Substitutions in an antibody Fv against a type 11 methyltransferase

The target is Methyltransferase type 11 from Bacteroidota.

Target sequence (residues cited without a prefix): MVQIFKTNVTNKKEAELLSVILSKENPDYKINFDLDDCDNILRIENLVIANNSIIICLKKLGYTCEPLN

Starting Fv (heavy chain H:, light chain L:, each numbered sequentially): VH: EVQLVQSGAEVKKPGASVKVSCKASGYTSTIAMFHWVRQAPGQGLEWIGGIVNDGPFRKYRQKFQGRVTMTADTSTSTVYMELSSLRSEDTAVYYCARFRLFDDDDYDADAYVVWGQGTLVTVSS VL: DVQVTQSPSSLSASVGDRVTITCRSSQSLRDEYVDNFLSWYLHKPGKAPQLLIYEVSKRASGVPDRFSGSGSGTDFTLTISSLQPEDFATYYCMQDFDFPLTFGQGTKVEIK

Here is the predicted structure of the unmutated complex.
Amino acid sequence: MVQIFKTNVTNKKEAELLSVILSKENPDYKINFDLDDCDNILRIENLVIANNSIIICLKKLGYTCEPLN
Amino acid sequence: EVQLVQSGAEVKKPGASVKVSCKASGYTSTIAMFHWVRQAPGQGLEWIGGIVNDGPFRKYRQKFQGRVTMTADTSTSTVYMELSSLRSEDTAVYYCARFRLFDDDDYDADAYVVWGQGTLVTVSS
Amino acid sequence: DVQVTQSPSSLSASVGDRVTITCRSSQSLRDEYVDNFLSWYLHKPGKAPQLLIYEVSKRASGVPDRFSGSGSGTDFTLTISSLQPEDFATYYCMQDFDFPLTFGQGTKVEIK
């Protein structure tokens, strides 16, 4: 499965930090940020994706996170 | 079961610094958000700032910006808060609190939040 | 900054009474995809704060059924359906929707 999120993450260092944090929740997640996209896309690929937990995590760190697909 | 054990009470003079430790044990997730909250005598609860215990994520309340530094030592599972340029108004009980970052139904998930026992810091001349 | 204001600041009640405490935020805590980040704590002198309710309405582990939370947007309520002797304490709401995290002023619940 592939899940795509619109975020307000604009900084590559922040994206790298968030990728590390999300990987500790699920090491099998394939995580990519497309910060060149106007929606600052977070893309996650896995067999099962916990959308609500991802949204909560980003929110607790002060980011916005909206599922697009 | 997660437990947070804080360092002991401190008595400081105005202008000094204090560094409070918060050692975590018994958790299943290795990554969490640690917040520091204080209560001055006769006052409510006041958030000071927070960190993620791994990596560079830090947030400080504006009134403490420039006087507070929060750090983590992953090898000892300890987070620290250092407050400098102490004033009598900084006399308070300082709490650390570990907030989970993930809502995970599949495991013995950590509690939503765990609080340390508190550390009394007294600032007097 | 998001401010949260509690009402009342104090109240007197007897064992067995129904107690209601309100918390109002200066802006909506609603997220379209995730519930509000509003929690309730019990605090007694010399003790660490104790979580009662998180995410508006979820009871923390070990918290008795007499405690419930409700609300959305800007208006939130903690209800104690039948007050017990151990419930005489100061209660705080806290928002973690946006930084800085903020607590209400507290509501002291005293024995009548």
């Amino acid at each position: 499965m592939v899940q795509i999120f619109k975020t307000n993450v604009t900084n590559k260092k922040e994206a790298e930090l968030l990728s590390v944090i999300l990987s500790k929740e699920n090491p099998d997640y394939k995580i990519n940020f497309d910060l060149d996209d106007c929606d600052n896309i977070l893309r996650i690929e896995n067999l099962v994706i916990a959308n609500n937990s991802i949204i909560i995590c980003l929110k607790k760190l002060g980011y916005t996170c909206e599922p697009l697909n | 079961e997660v437990q947070l054990v804080q360092s002991g009470a401190e008595v400081k003079k105005p202008g000094a610094s204090v560094k409070v430790s918060c050692k975590a044990s018994g958790y299943t997730s290795t990554i969490a958000m640690f917040h520091w909250v204080r209560q001055a005598p006769g006052q409510g609860l006041e958030w000071i700032g927070g960190i993620v215990n791994d990596g560079p994520f830090r947030k400080y309340r504006q009134k403490f910006q420039g006087r507070v530094t929060m750090t983590a030592d992953t090898s000892t599972s300890t987070v620290y808060m250092e407050l400098s340029s102490l004033r009598s108004e900084d006399t308070a009980v300082y709490y650390c609190a570990r907030f989970r970052l993930f809502d995970d139904d599949d495991y013995d998930a950590d509690a939503y939040v765990v609080w340390g026992q508190g550390t009394l810091v007294t600032v007097s001349s | 900054d998001v401010q949260v204001t509690q009402s009342p600041s104090s109240l007197s009640a007897s064992v067995g009474d129904r107690v209601t405490i309100t918390c109002r935020s200066s802006q909506s805590l609603r997220d379209e995809y995730v519930d509000n980040f509003l929690s309730w704590y019990l605090h007694k002198p010399g003790k660490a704060p104790q979580l009662l309710i998180y995410e508006v309405s979820k009871r923390a582990s070990g918290v008795p059924d007499r405690f419930s939370g409700s609300g959305s947007g800007t208006d939130f309520t903690l209800t104690i359906s039948s007050l017990q002797p151990e419930d005489f304490a100061t209660y705080y709401c806290m928002q973690d929707f946006d930084f800085p995290l903020t607590f209400g002023q507290g509501t002291k619940v005293e024995i009548k």

Every structure and every statement about binding here comes from prediction, and none from measurement.

1. The first variant is H:D54->P/L:F37->M/L:D96->E, and predicted binding is greatly reduced relative to the starting design. Proline removes the H:D54 salt bridge to target K24 and only grazes L17. L:M37 packs against K59, as the phenylalanine does, and also reaches K60, while neither acid at L:96 makes a steady contact. The hydrogen bond from L:Y33 to E66 disappears too, but the loss cannot be assigned to any one substitution.

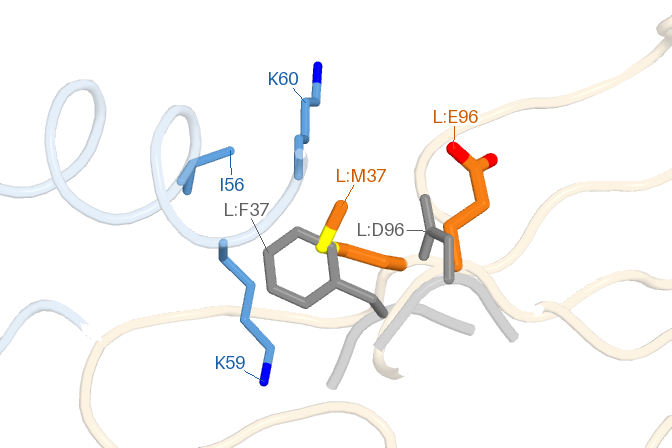
L:F37->M and L:D96->E are shown with target I56, K59 and K60, with old side chains in gray, new ones in orange and target residues in blue. These views use one predicted model apiece and draw its polar contacts as dashes; the text counts only contacts that most of the models share.

2. With H:F57->L, predicted binding is essentially unchanged, so the starting design remains the current lead. The phenylalanine lies against L17 and L61, whereas leucine settles on Y63. The K24 salt bridge and a backbone hydrogen bond to K60 are lost, but H:V52 picks up L17 and H:L101 picks up I21, which may balance the exchange.

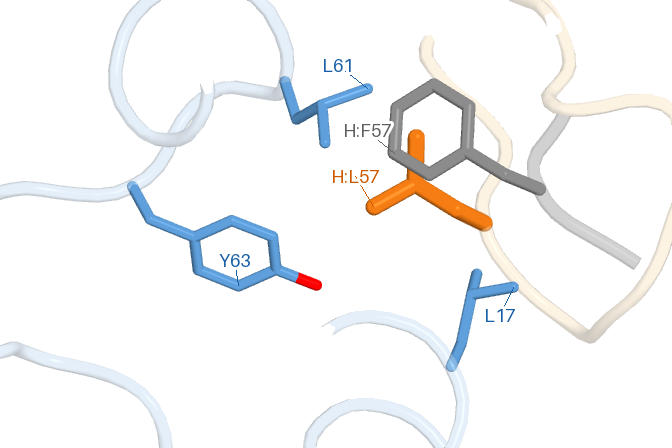
H:F57->L is shown with target L17, L61 and Y63.

3. H:Y112->Q/L:Y33->K/L:F37->V scores far below the current lead. In the lead, L:Y33 hydrogen-bonds to E66 and rests on E66 and P67, L:F37 packs against K59, and H:Y112 brushes K60. The variant cannot be placed on the target with confidence, so there are no new contacts to interpret. Removing so much aromatic surface at once is a plausible cause.

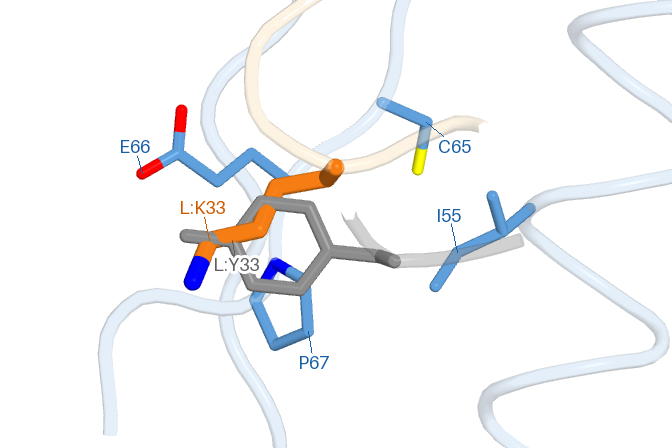
L:Y33->K is shown with target I55, C65, E66 and P67.

4. H:G55->A improves predicted binding, and this variant becomes the current lead. The glycine in CDR-H2 only skims L17, while alanine packs against I21 on the same target helix. Its methyl group probably covers exposed hydrophobic surface, and it may also restrict the loop's flexibility. The gain comes despite loss of the hydrogen bond between L:Y33 and E66.

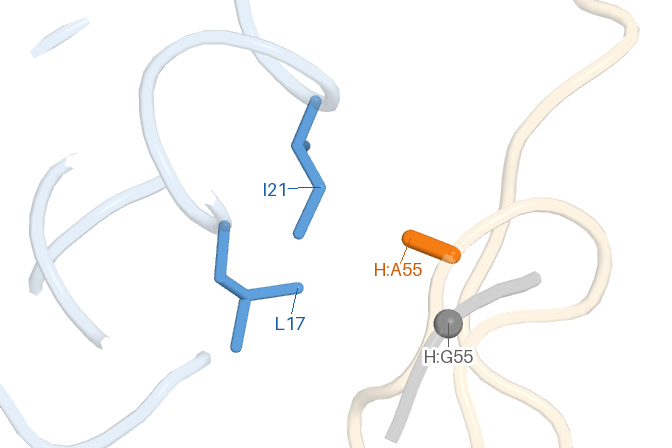
H:G55->A is shown with target L17 and I21.

5. With H:I31->N/H:F57->W/H:F102->Y, the modelled interaction gets weaker. Asparagine gives up the isoleucine's packing on I21 and K24. Tryptophan keeps L17 and L61 and adds a hydrogen bond to the L61 backbone. Tyrosine hydrogen-bonds to N26 but leaves I21, L22 and C57, which H:F102 covers. The new polar bonds apparently fail to repay the lost hydrophobic packing, though the substitutions' effects are not separated.

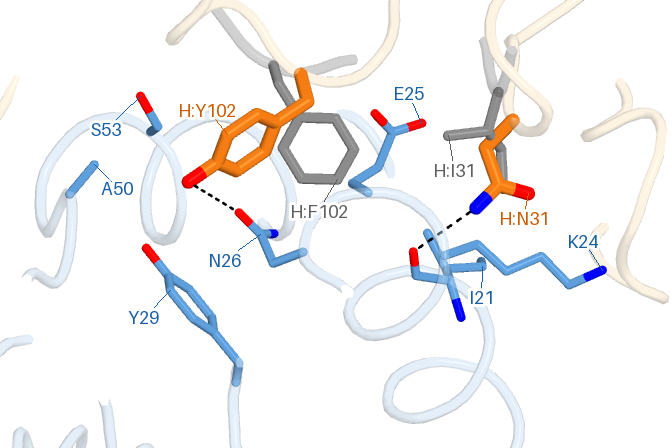
H:F102->Y and H:I31->N are shown with target I21, K24, E25, N26 and S53.

6. Predicted affinity falls with L:F99->N. This CDR-L3 phenylalanine lies over K60, L61 and G62, where a target helix runs into a loop. Asparagine stays near the same residues but hardly reaches them, suggesting that a small polar side chain cannot replace the ring's broad face.

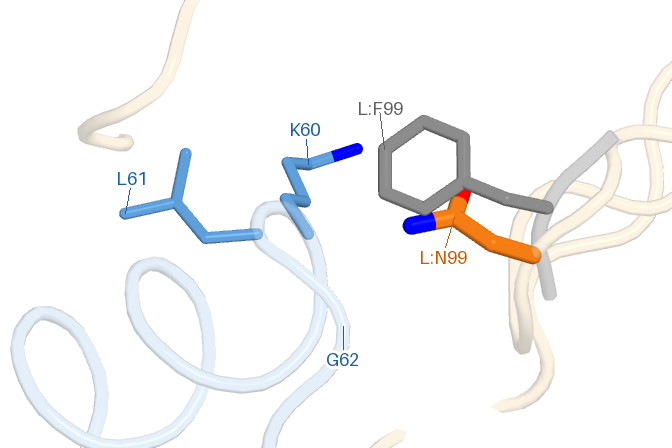
L:F99->N is shown with target K60, L61 and G62.

7. H:I31->Q/L:V34->L/L:F99->W is expected to hurt binding badly. H:Q31 still packs against I21 and K24, and L:L34 against I55 and I56. Tryptophan, however, loses the close fit of L:F99 on K60, L61 and G62, and the salt bridge from L:D31 to K59 breaks. The larger ring may sit poorly here, although the other substitutions could contribute.

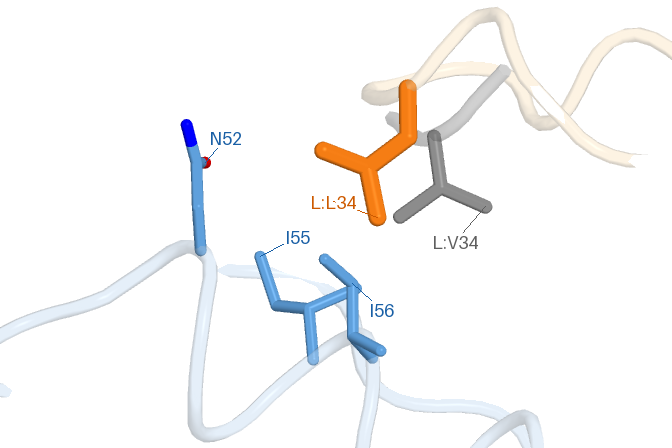
L:V34->L is shown with target N52, I55 and I56.

8. For H:L101->G/L:D31->T/L:F97->S, predicted binding is sharply reduced. In the current lead, H:L101 packs against L61, while L:D31 pairs with the charge of K59 and L:F97 lies against that lysine. The replacements strip away both nonpolar bulk and the acid, which could undermine the hold on this helix. No reliable pose emerges to test that reading.

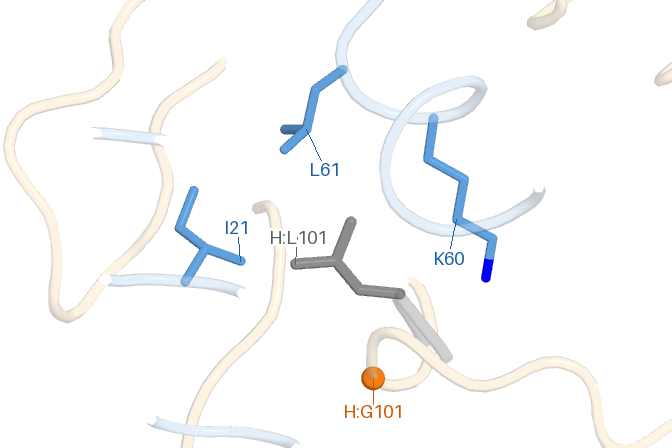
H:L101->G is shown with target I21, K60 and L61.

9. H:I31->M scores below the current lead. Methionine contacts I21 and K24 just as isoleucine does, but H:V52 loses its packing on I21. Hydrophobicity alone thus seems insufficient at this CDR-H1 position, and the stiffer, branched isoleucine may seat the neighbouring loop better.

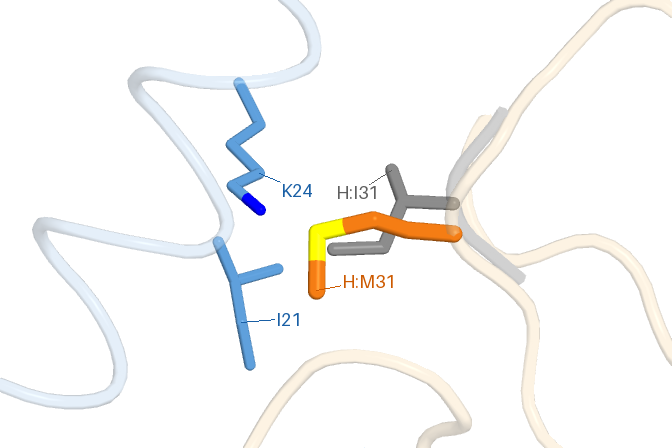
H:I31->M is shown with target I21 and K24.

10. H:D54->Q leaves predicted binding about where it is, and the substitution is not kept. Aspartate packs against K24 and forms a salt bridge with it, whereas glutamine only brushes V20 and K24. H:D103 meanwhile gains a backbone hydrogen bond to S53. Either that compensates, or the salt bridge is worth little, as is common for ion pairs near solvent.

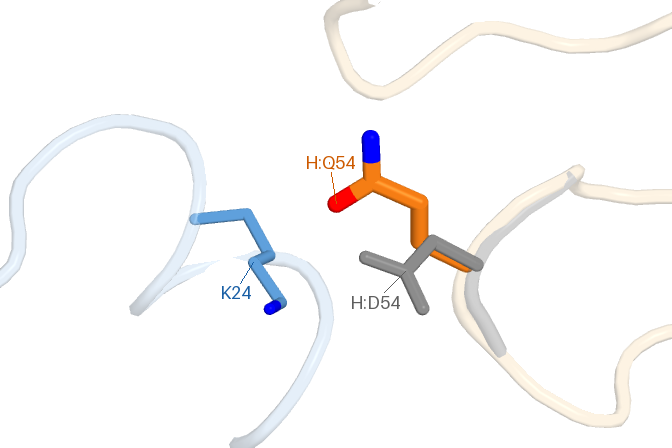
H:D54->Q is shown with target K24.

11. L:V34->S scores about level with the current lead, which stays in place. Valine packs against I55 and I56, and serine makes no lasting contact. The backbone hydrogen bond from H:D103 to S53 appears again and may offset the loss, but this hydrophobic contact looks dispensable.

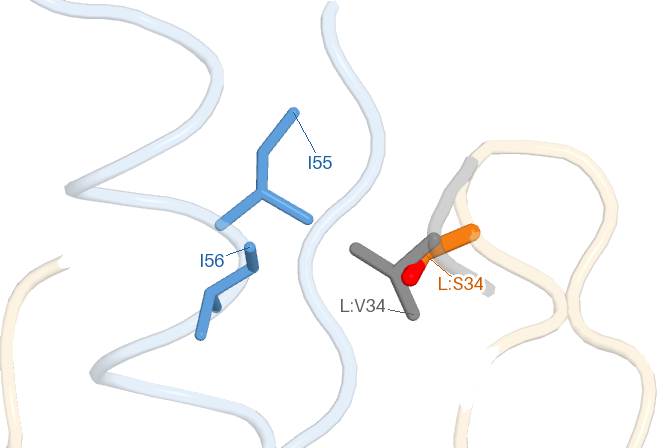
L:V34->S is shown with target I55 and I56.

12. The modelled interaction weakens with H:P56->R. Proline rests against L17, which arginine scarcely touches. The contact of H:V52 with I21 and the H:D54 salt bridge also go, so the proline probably helps hold CDR-H2 in a shape that presents its neighbours to the helix.

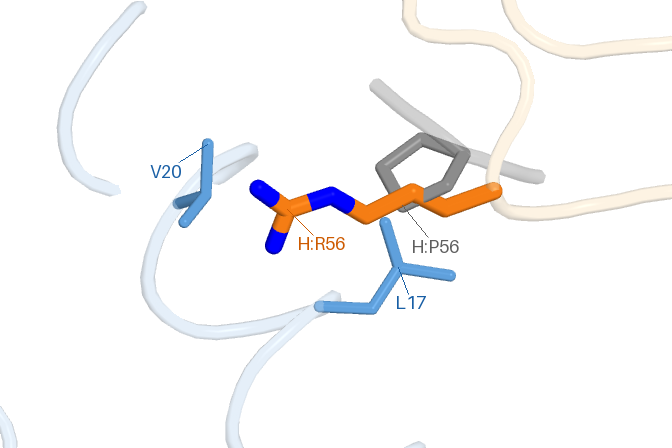
H:P56->R is shown with target L17 and V20.

13. H:D54->E/H:F57->L/H:D103->L reduces predicted binding. Glutamate preserves the K24 salt bridge, but H:L57 only skims L17, L61 and Y63, and H:L103 loses the aspartate's packing on I56. Elsewhere, H:F102 leaves I21, H:R100 loses its backbone hydrogen bond to K60, and L:D31 parts from K59. New contacts, including a salt bridge from L:D96 to K60, apparently do not make up for this scattered loosening.

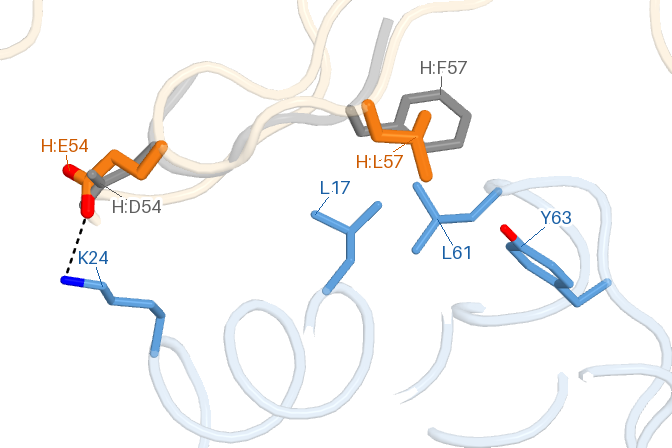
H:F57->L and H:D54->E are shown with target L17, K24, L61 and Y63.

14. Predicted affinity falls steeply with H:V52->W. Valine touches I21, while tryptophan spreads over L17, L18, I21 and L61. At the same time H:D54 loses its bridge to K24, H:A55 leaves I21 and H:P56 leaves L17. The bulky indole seems to gain its own contacts by pushing the rest of CDR-H2 off the target.

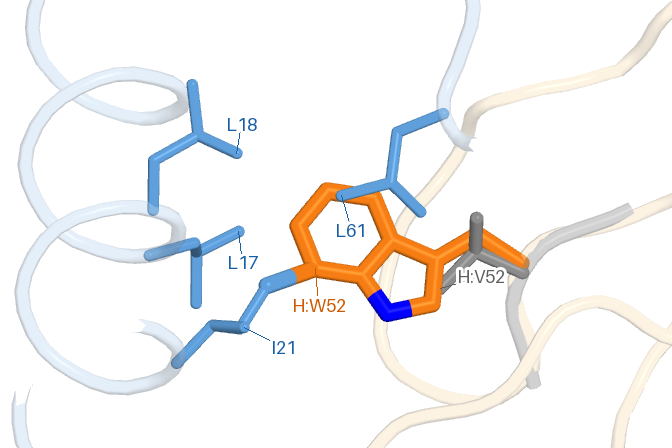
H:V52->W is shown with target L17, L18, I21 and L61, with the old binder laid onto the new pose.

15. H:L101->T/H:Y112->E/L:Y33->G makes the modelled interaction much weaker. Threonine trades the leucine's packing on L61 for glancing contacts with I56, C57 and K60. Glycine abandons the tyrosine's patch on I55, E66 and P67, and H:E112 finds no steady partner. The pose shifts, with L:E32 now against E66 and H:V52 off I21, as might follow from removing supports in both chains together.

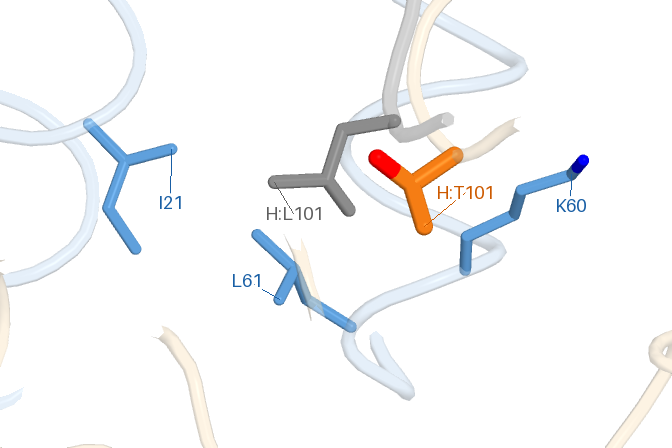
H:L101->T is shown with target I21, K60 and L61.

16. H:P56->I/H:F57->L/H:D103->Y is expected to hurt binding. H:I56 has little contact with L17, H:L57 lies on E14 and Y63 instead of L17 and L61, and H:Y103 packs against target I56 as the aspartate does. H:V52 and H:D54 lose the same contacts as in variant 12, which suggests a role for the missing proline without isolating it.

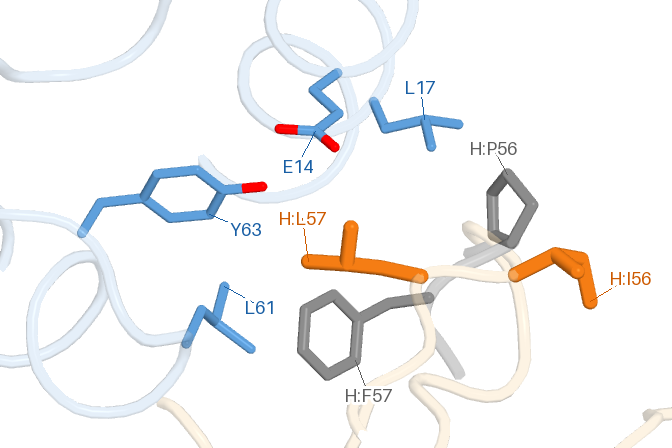
H:F57->L and H:P56->I are shown with target E14, L17, L61 and Y63.

17. Predicted affinity rises with H:F57->L/H:D104->T/H:Y107->D, which becomes the current lead. Here leucine keeps L17 and L61 and adds E14 and I21. H:A55 extends to V20, and H:K59 packs against and hydrogen-bonds to Y63, while the K24 salt bridge and the packing of H:P56 and H:D103 are lost. Neither H:104 nor H:107 has a steady target contact before or after, so any effect of theirs is presumably indirect. Leucine alone is neutral in the starting design and sits differently from variant to variant, so the credit belongs to the combination.

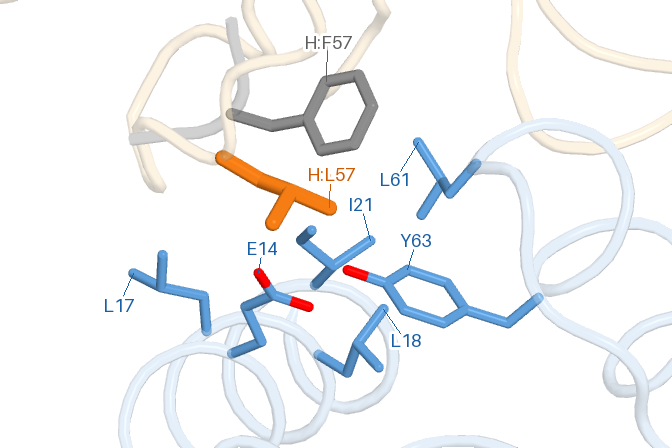
H:F57->L is shown with target E14, L17, L18, I21, L61 and Y63.

18. H:P56->Q scores below the new lead. Proline and glutamine both merely graze L17, so their own contacts do not explain the difference. H:L57 does lose E14, and H:D103 loses the salt bridge it makes with K60 in the lead, again consistent with proline shaping the loop and how the Fv sits.

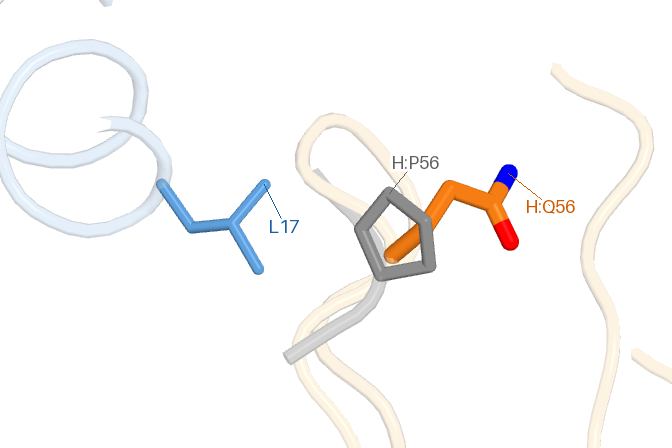
H:P56->Q is shown with target L17.

The best design overall is variant 17, which carries H:G55->A/H:F57->L/H:D104->T/H:Y107->D. Its predicted binding is far better than that of the starting design, and its interface is modelled with confidence.

Final Fv: VH: EVQLVQSGAEVKKPGASVKVSCKASGYTSTIAMFHWVRQAPGQGLEWIGGIVNDAPLRKYRQKFQGRVTMTADTSTSTVYMELSSLRSEDTAVYYCARFRLFDTDDDDADAYVVWGQGTLVTVSS VL: DVQVTQSPSSLSASVGDRVTITCRSSQSLRDEYVDNFLSWYLHKPGKAPQLLIYEVSKRASGVPDRFSGSGSGTDFTLTISSLQPEDFATYYCMQDFDFPLTFGQGTKVEIK

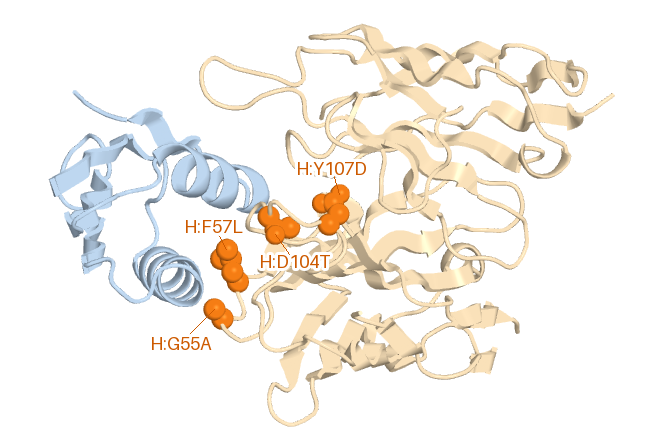
The whole final complex is shown with the target in pale blue, the binder in pale orange and the side chains that differ from the start as orange spheres.

The predictions favor a binder that covers the helical surface around target L17, I21 and L61 with closely fitted hydrophobic side chains. That means isoleucine at H:31, compact valine and alanine at H:52 and H:55, and leucine or phenylalanine at H:57, with proline at H:56 apparently shaping the loop. Phenylalanine at L:99 suits the helix end at L61 and G62. H:L101 and H:F102 complete this surface, and the aromatics L:Y33, L:F37 and L:F97 cover the region of K59, K60, E66 and P67, although the evidence for these comes only from combined substitutions.

Around that core, the final model places polar contacts from H:K59 to Y63 and from H:R100 and H:D103 to K60, with H:T104 and H:D107 retained as part of the favored combination. The K24 salt bridge and the packing of L:V34 can be given up at little predicted cost. The predictions argue against a bulky ring at H:52, a flexible replacement for H:I31, loss of H:P56, and trading the central nonpolar contacts for small or polar side chains.